Q: What is the target?

A: It is the sulfur carrier subunit of molybdopterin synthase from Arcobacteraceae, or possibly one domain of it. The binder is a nanobody.

Q: Here is the target sequence: MAKVYIPRTLRLFTNGDFEIILGGEKISDVVSNLVGKYQDLENYIFTNEGRLKSFVNIYLNEEDIKRLDNLETKVYDDDKILLVPSITD

And here is the starting nanobody: QVQLQESGGGLVQPGGSLRLSCAASGDISKFIEVGWYRQSPGKQRELVATIEFGGFTNHVYSVKGRFTISRENAKNAWYLQMNSLKPEDTGVYYCHALTFRYGNSWGQGTQVTVSS

Predicted structure:
């Protein structure tokens, strides 16, 4: 299972949890499981159309998933996933 | 493995200032979070301030307006500027880093004493 790290700005929606262990074969699975566990995150992460909001970045280990296969990026055991909201310039 | 070393602690009068520095001896270019914690005598270690990978800074309420965490881009160092120091700020200050590659790393601590 992968470890998902929640930034402080989003920990209001995870009851203060910083590290969450979730399953999934790919990033889309892991994110769906995250929202399933913490439903208040859904509107922060997804558009009304179910797409990832453009200002929500996801890192798998040291790489932005945009440099990988985006939501189809495969996830293996002990992978680390970080949610990163963009800071407006 | 990341090794962290604090500097800049010392004895200071109430109202004074100190600047703490943390130097990392490993690659932390891809961090999840860096920060400062402190431990007063007889108390548990508590968070003081953090910088998240995305650049957001966080300060606990008791130090807001007095302490400022900062990091220099492309350097393995971050800082805590401490102004308007109070006796209750006395304690051992630890720098902390959480990275993708090495997990949690802690410094050995630097003593800050605020005494009249």
């Amino acid at each position: 299972m992968a470890k998902v790290y929640i930034p402080r700005t989003l920990r209001l929606f995870t009851n203060g949890d910083f590290e969450i262990i979730l399953g999934g074969e790919k990033i889309s699975d892991v994110v769906s499981n995250l929202v399933g566990k913490y439903q208040d995150l859904e509107n922060y992460i997804f558009t009304n159309e179910g797409r990832l909001k453009s200002f929500v970045n996801i890192y798998l280990n040291e790489e932005d998933i945009k440099r990988l296969d985006n939501l189809e990026t495969k996830v293996y055991d002990d992978d680390k996933i970080l949610l990163v909201p963009s800071i407006t310039d | 493995q990341v090794q962290l070393q604090e500097s800049g602690g010392g004895l200071v009068q109430p109202g004074g200032s100190l600047r703490l520095s943390c130097a990392a001896s490993g690659d932390i270019s891809k961090f999840i979070e860096v920060g400062w914690y402190r431990q007063s005598p007889g108390k548990q270690r508590e968070l003081v301030a953090t910088i998240e990978f995305g650049g957001f800074t966080n300060h606990v309420y008791s130090v807001k307006g007095r302490f400022t965490i900062s990091r220099e881009n492309a350097k393995n160092a971050w800082y805590l500027q401490m102004n308007s120091l109070k006796p209750e700020d006395t304690g051992v200050y630890y720098c902390h880093a959480l990275t993708f590659r090495y997990g949690n790393s802690w410094g050995q601590g630097t003593q800050v004493t605020v005494s009249s």

Where do they meet?

A: The target's site includes Tyr5, Tyr59, Lys80, Leu82 and Val84 in strands, Arg8, Thr9 and Arg11 in helices, and Pro7, Phe18, Asn61, Glu62 and Ile87 in loops. All structures and outcomes here are computed, and none is measured. Numbering runs sequentially along each chain and follows no antibody scheme.

Q: What does the nanobody put against that site?

A: In CDR1, Lys30 lies against target Glu62, Ile32 packs on Tyr5 and Leu82, and Glu33 forms a salt bridge with Arg8. In CDR2, Glu52 meets target Pro7 and Arg8 and hydrogen-bonds to the Arg8 backbone, Phe53 covers Tyr59, Leu82 and Val84, Phe56 rests on Thr9 and Ile87, and Asn58 touches Arg8. In CDR3, Leu98 contacts target Tyr5 and Phe18, while Phe100 sits against Glu62, Lys80 and Leu82, with a backbone hydrogen bond to Lys80.

This nanobody is the initial working design. Each new design carries substitutions in the working design and replaces it only if predicted to be better.

Q: What does p.Phe56Gln do?

A: It is computed to be about neutral, so the working design stays. The CDR2 phenylalanine lies against target Thr9 and Ile87, whereas the polar glutamine only grazes Thr9. Giving up that packing at no clear cost suggests that the ring contributes little.

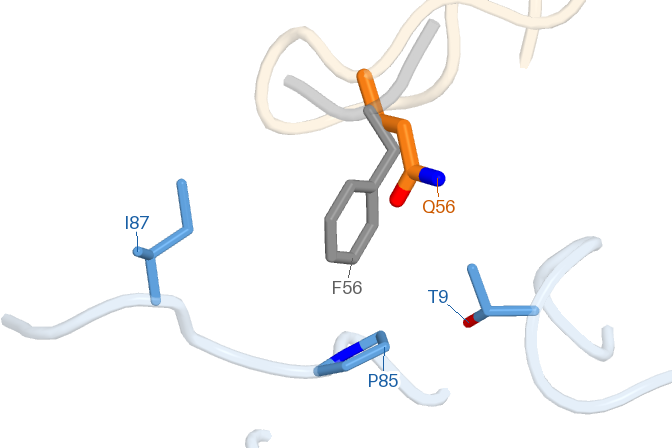
The p.Phe56Gln site near target Thr9, Pro85 and Ile87, with the old side chain in gray, the new one in orange and target residues in blue. Here and below, any dashes link polar atoms that lie close in one sampled model; the discussion ignores those that don't recur across predictions.

Q: How about its neighbor, with p.Gly55Trp?

A: That is expected to hurt, and it is dropped. Gly55 has no steady contact with the target, and with tryptophan the complex cannot be modelled confidently. Glycine permits backbone angles that other residues resist, so CDR2 may need it to turn, or may lack room for so large a ring.

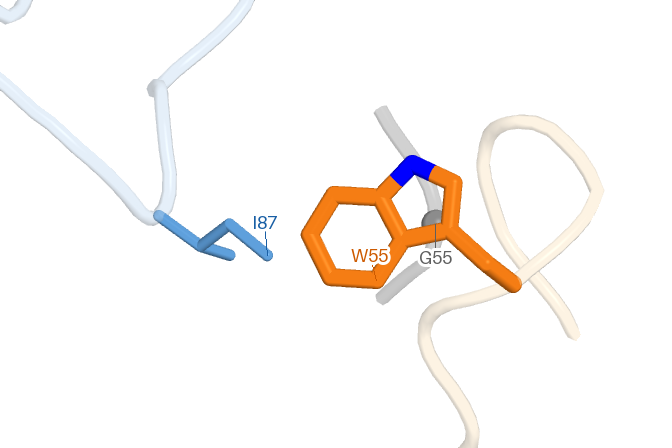
The p.Gly55Trp site beside target Ile87.

Q: And p.Gly103Asp in CDR3?

A: This design is a poorer predicted binder and is set aside. Gly103 makes no lasting target contact, and the aspartate version has no reliable binding position. The contacts do not explain the result, though a change in loop shape is possible.

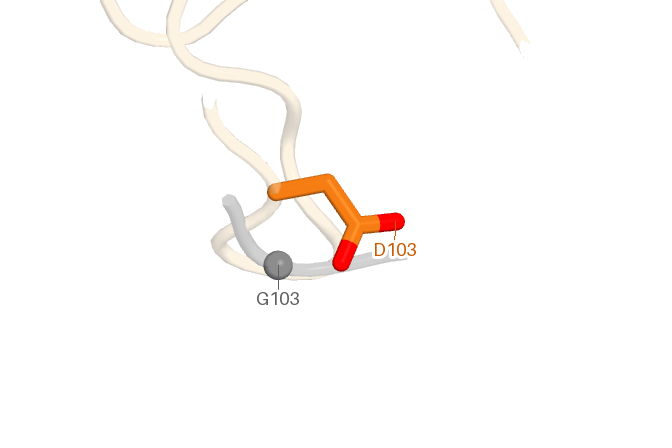
The p.Gly103Asp site, with no target residue close enough to be drawn.

Q: What happens with p.Ile32Phe?

A: The substitution is computed to be unfavorable, so Ile32 stays. The isoleucine fits against target Tyr5 and Leu82, and with phenylalanine the placement of the nanobody becomes uncertain. Both side chains are hydrophobic, which suggests that this spot is selective about shape.

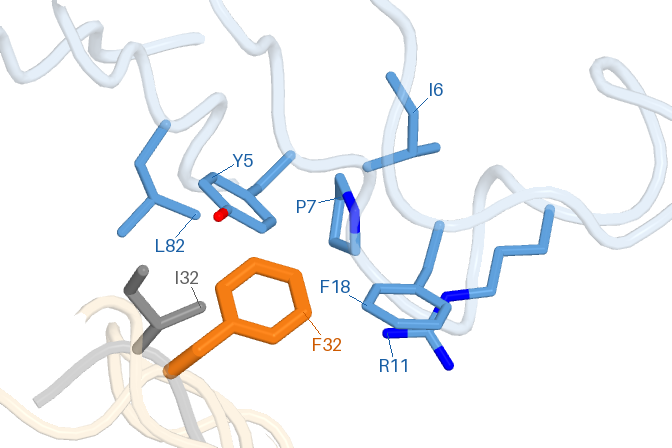
The p.Ile32Phe site among target Tyr5, Ile6, Pro7, Arg11, Phe18 and Leu82.

Q: What about p.Glu33His?

A: It is expected to hurt and is not kept. Glu33 pairs its negative charge with target Arg8, and the histidine design yields no dependable complex. Histidine is mostly uncharged at neutral pH, so loss of the salt bridge is a likely cause.

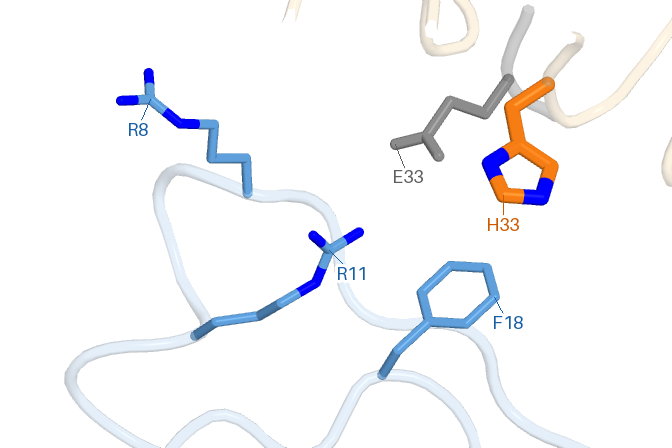
The p.Glu33His site near target Arg8, Arg11 and Phe18.

Q: How does p.Glu52Phe fare?

A: It gives a poorer predicted binder, and the glutamate remains. Glu52 nestles against target Pro7 and Arg8 and hydrogen-bonds to the Arg8 backbone. A phenylalanine side chain cannot make that bond and needs more room, which may be why no convincing arrangement emerges.

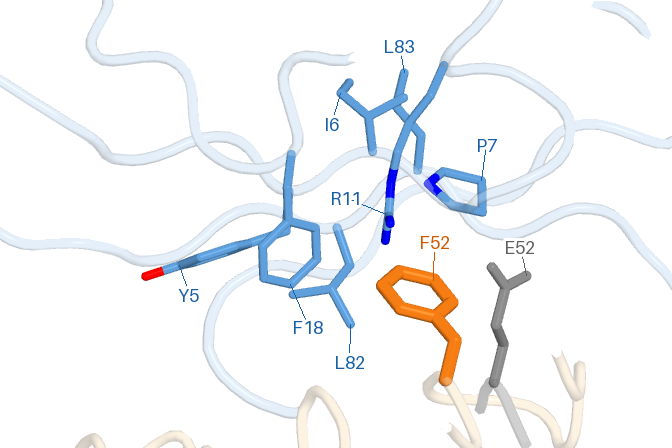
The p.Glu52Phe site with target Tyr5, Ile6, Pro7, Arg11, Phe18, Leu82 and Leu83.

Q: What if three change together, as in p.Glu33Ile/p.Thr50Asp/p.Glu52Pro?

A: The combination is computed to be unfavorable and is discarded. It removes both glutamates that hold target Arg8, and puts an aspartate at CDR2 position 50, where threonine only brushes that arginine. The resulting complex is uncertain. The new acid apparently cannot make up for the other changes, but their separate effects are unknown.

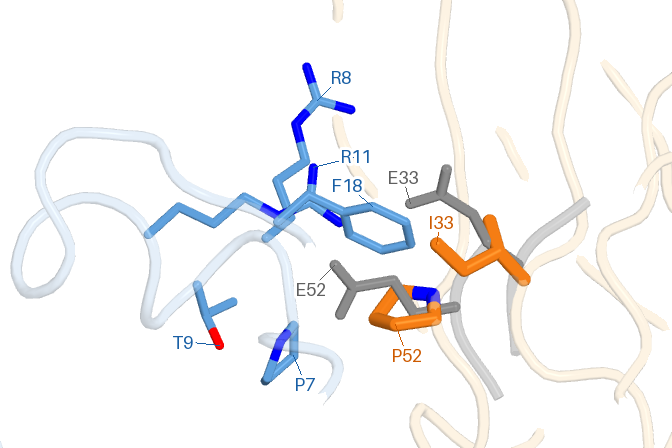
The p.Glu52Pro and p.Glu33Ile sites near target Pro7, Arg8, Thr9, Arg11 and Phe18.

Q: And p.Asn58Asp?

A: Predicted binding is about the same, and Asn58 is retained. Aspartate lies against target Arg8 as asparagine does, and binder Thr50 now packs there too. An extra negative charge beside an arginine looks attractive, but no new salt bridge appears, perhaps because Glu33 already supplies a partner.

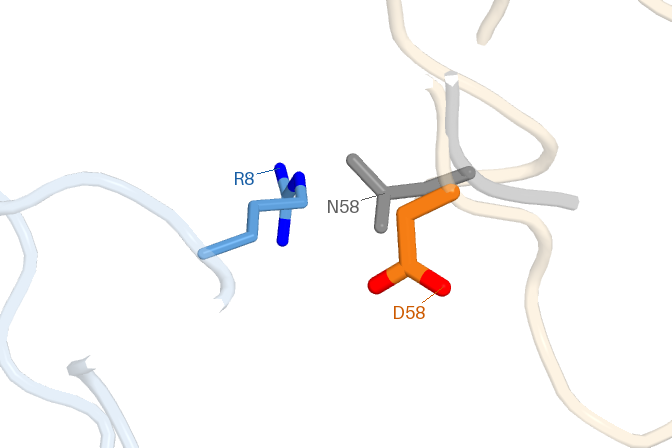
The p.Asn58Asp site beside target Arg8.

Q: What does p.Glu33Ala do?

A: It is expected to hurt, so Glu33 stays. Alanine cannot form the salt bridge to target Arg8, and the nanobody has no trustworthy placement. Since a small side chain fares poorly here, as histidine does, the missing carboxylate is a better explanation than crowding.

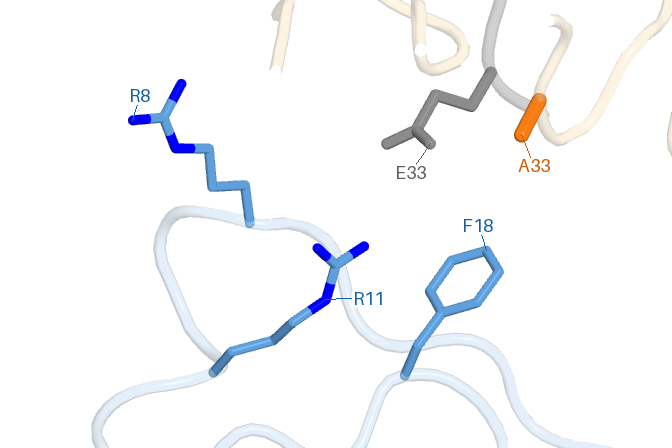
The p.Glu33Ala site near target Arg8, Arg11 and Phe18.

Q: How about p.Ile32Leu/p.Phe53Leu/p.Phe56Val?

A: That design is a poorer predicted binder and is not carried forward. The original residues cover target Tyr5 and Leu82 from position 32, Tyr59, Leu82 and Val84 from 53, and Thr9 and Ile87 from 56. The replacements are all hydrophobic, yet no confident complex results. Altered shape may be responsible, though this design cannot show at which position.

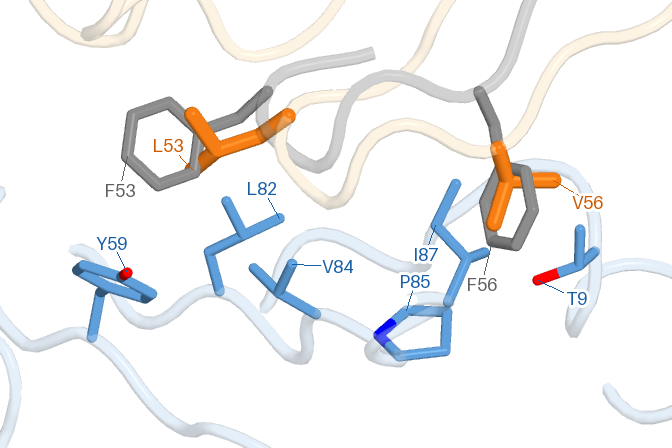
The p.Phe53Leu and p.Phe56Val sites with target Thr9, Tyr59, Leu82, Val84, Pro85 and Ile87.

Q: What is the effect of p.Gly54Ile?

A: It is computed to be unfavorable, and the glycine is kept. Gly54 only skims target Val84. Isoleucine might seem a good partner for a valine, but the binding position becomes unclear. As at position 55, CDR2 may need glycine's flexibility or small size.

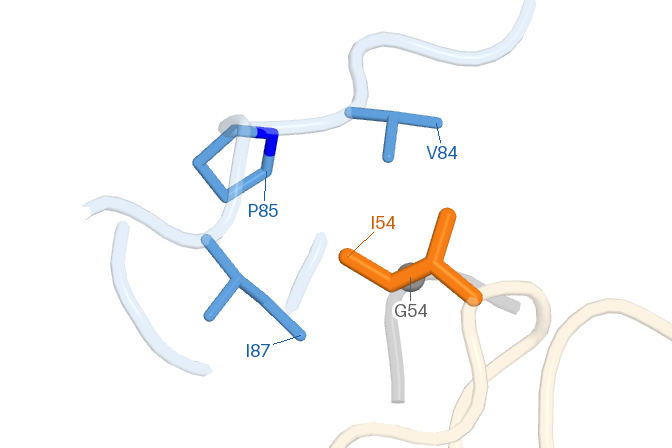
The p.Gly54Ile site near target Val84, Pro85 and Ile87.

Q: And p.Phe53Leu on its own?

A: It is expected to help, and this becomes the working design. Leucine reaches the same target residues as phenylalanine: Tyr59, Leu82 and Val84. Elsewhere, binder Glu33 gains packing against target Arg8, while binder Leu98 loses its contact with Tyr5. The smaller side chain may let the nanobody settle differently, although the contacts alone do not explain the gain. The earlier triple containing this substitution probably suffers from its other changes, or from the combination.

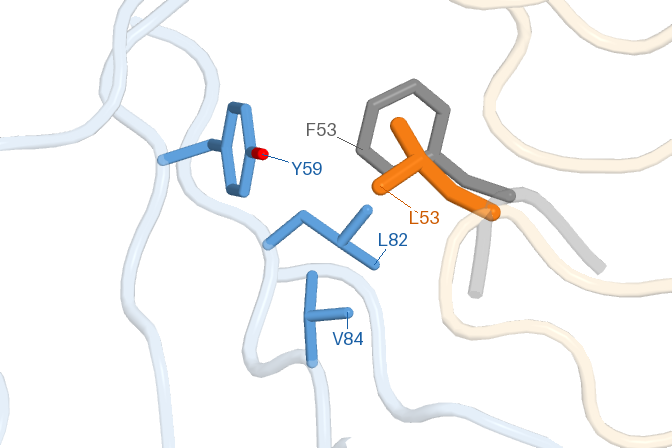
The p.Phe53Leu site against target Tyr59, Leu82 and Val84.

Q: What does p.Leu98Phe do in that design?

A: It makes a better predicted binder and joins the working design. At this stage, Leu98 in CDR3 has no steady target contact, whereas phenylalanine packs against target Tyr5 and Phe18. Its larger ring probably spans a gap that leucine leaves, and it suits those two aromatic neighbors.

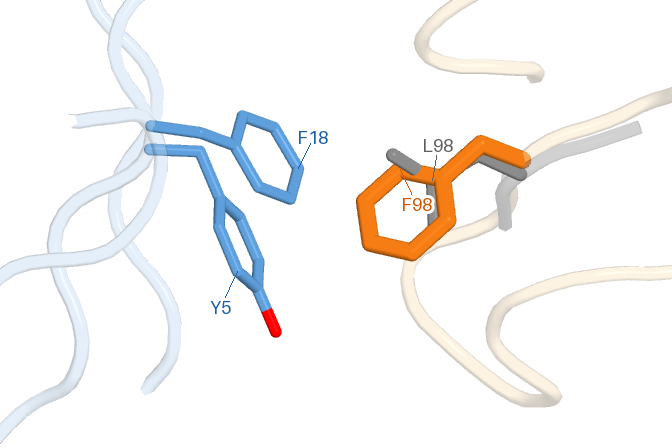
The p.Leu98Phe site against target Tyr5 and Phe18.

Q: What comes of p.Phe56Gln/p.Arg101Lys/p.Asn104Glu?

A: Together they are computed to be favorable, and all three enter the working design. Phe56 by now lies on target Thr9, Pro85, Ser86 and Ile87, while glutamine only brushes Thr9 and Ile87. In CDR3, Arg101 grazes target Glu62 and Lys80, lysine grazes just Glu62, and neither residue at 104 has a steady contact.

Elsewhere, binder Glu33 loses its packing on target Arg8 but keeps the salt bridge. Hydrogen bonds from binder Tyr37 to Arg8 and from binder Glu52 to the Thr9 backbone also disappear. These losses do not account for an improvement, and no single substitution can take the credit. Gln56 alone is about neutral in the starting nanobody.

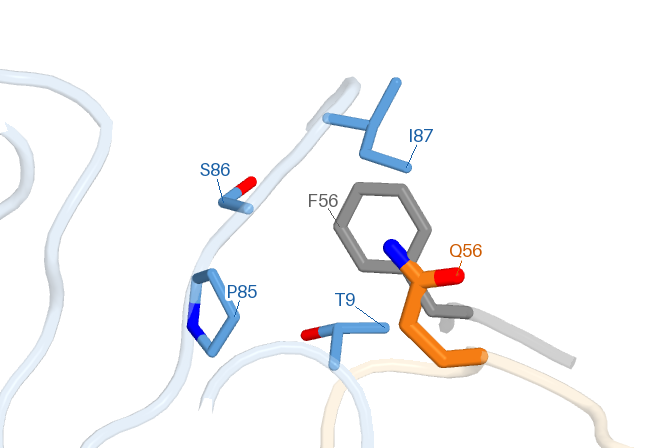
The p.Phe56Gln site with target Thr9, Pro85, Ser86 and Ile87.

Q: How about p.Gln56Met?

A: It is expected to make little difference, so Gln56 stays. Methionine packs against target Thr9, Pro85 and Ile87, where glutamine makes only glancing contact. As with phenylalanine, more packing on this patch does not seem to translate into better predicted binding.

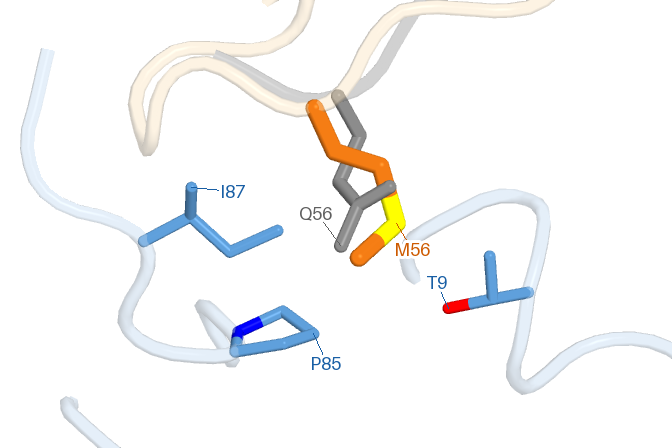
The p.Gln56Met site near target Thr9, Pro85 and Ile87.

Q: And p.Ile32Thr/p.Glu52Val/p.Leu53Thr?

A: This is a far poorer predicted binder, and the working design stands. In that working design, Ile32 rests on target Tyr5 and Leu82, Leu53 on Tyr59 and Leu82, and Glu52 bonds to the Arg8 backbone. The substitutions make two hydrophobic side chains smaller and more polar and remove the bonding carboxylate, leaving no reliable complex. Any of these could contribute.

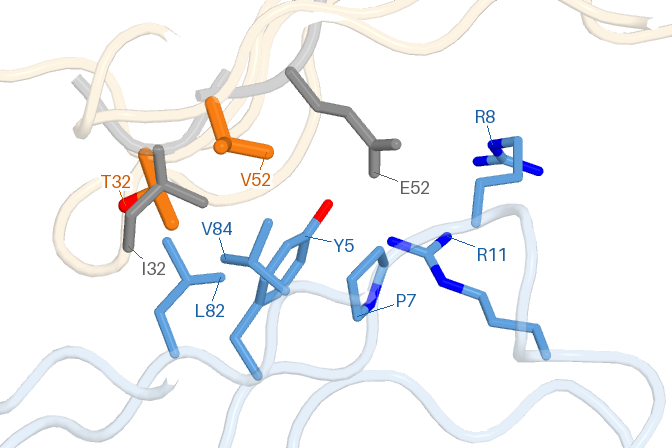
The p.Glu52Val and p.Ile32Thr sites with target Tyr5, Pro7, Arg8, Arg11, Leu82 and Val84.

Q: What about p.Ile32Asp/p.Thr50Gly/p.Leu53Val?

A: The set is computed to be strongly unfavorable and is dropped, with no confident placement of the nanobody. Aspartate brings a charge to where Ile32 meets target Tyr5 and Leu82, valine shortens the side chain facing Tyr59 and Leu82, and glycine removes a light touch on Arg8. Burying a charge is usually costly, but its share cannot be separated here.

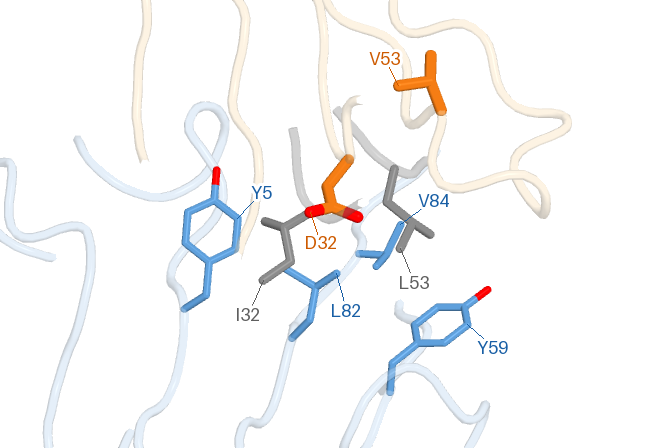
The p.Leu53Val and p.Ile32Asp sites with target Tyr5, Tyr59, Leu82 and Val84.

Q: What does p.Ile32Leu do alone?

A: It is expected to hurt a great deal, so Ile32 remains. The packing on target Tyr5 and Leu82 gives way to an uncertain complex. Leucine has the same atoms as isoleucine but branches one carbon farther from the backbone. Together with the phenylalanine result, that suggests a need for isoleucine's particular shape. It may also explain the earlier triple containing Leu32.

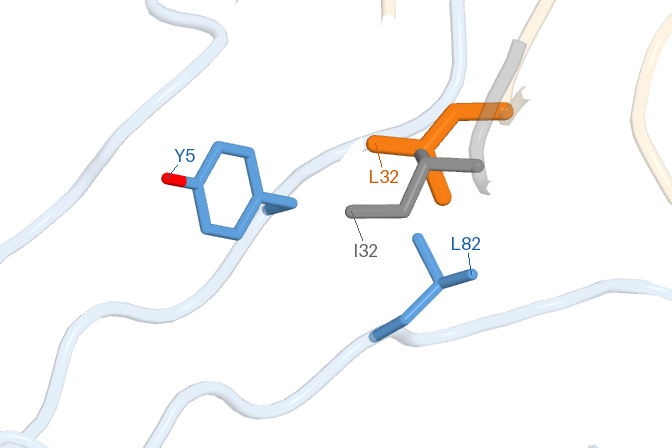
The p.Ile32Leu site against target Tyr5 and Leu82.

Q: Which design is best overall?

A: The one carrying p.Phe53Leu/p.Phe56Gln/p.Leu98Phe/p.Arg101Lys/p.Asn104Glu. It is a far better predicted binder than the starting nanobody, and its interface is modelled with confidence.

Its sequence is: QVQLQESGGGLVQPGGSLRLSCAASGDISKFIEVGWYRQSPGKQRELVATIELGGQTNHVYSVKGRFTISRENAKNAWYLQMNSLKPEDTGVYYCHAFTFKYGESWGQGTQVTVSS

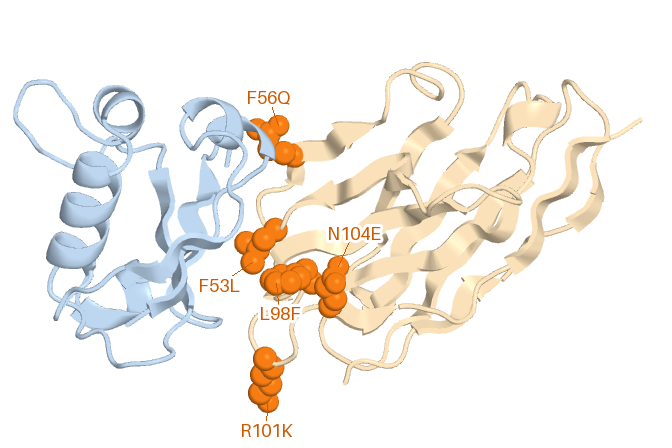
The whole final complex, with the target in pale blue, the binder in pale orange and side chains that differ from the start as orange spheres.

Q: So what does this target want from a binder?

A: The predictions favor closely fitted hydrophobic side chains over the target's strands: isoleucine at binder position 32 against Tyr5 and Leu82, leucine at 53 against Tyr59 and Leu82, and phenylalanine at 98 against Tyr5 and Phe18. Around target Arg8, they favor glutamate at 33 for the salt bridge and at 52 for the backbone hydrogen bond.

Binder Phe100 packs on target Asn61, Glu62, Lys80 and Leu82 and keeps its backbone bond to Lys80, while binder Lys30 lies against Glu62, though neither position is varied. Position 56 tolerates phenylalanine, glutamine or methionine, and 58 takes asparagine or aspartate. Lys101 and Glu104 are supported only as part of a set with Gln56.

The predictions argue against removing either glutamate near Arg8, reshaping Ile32 even conservatively, putting bulk at Gly54 or Gly55, or placing aspartate at Gly103.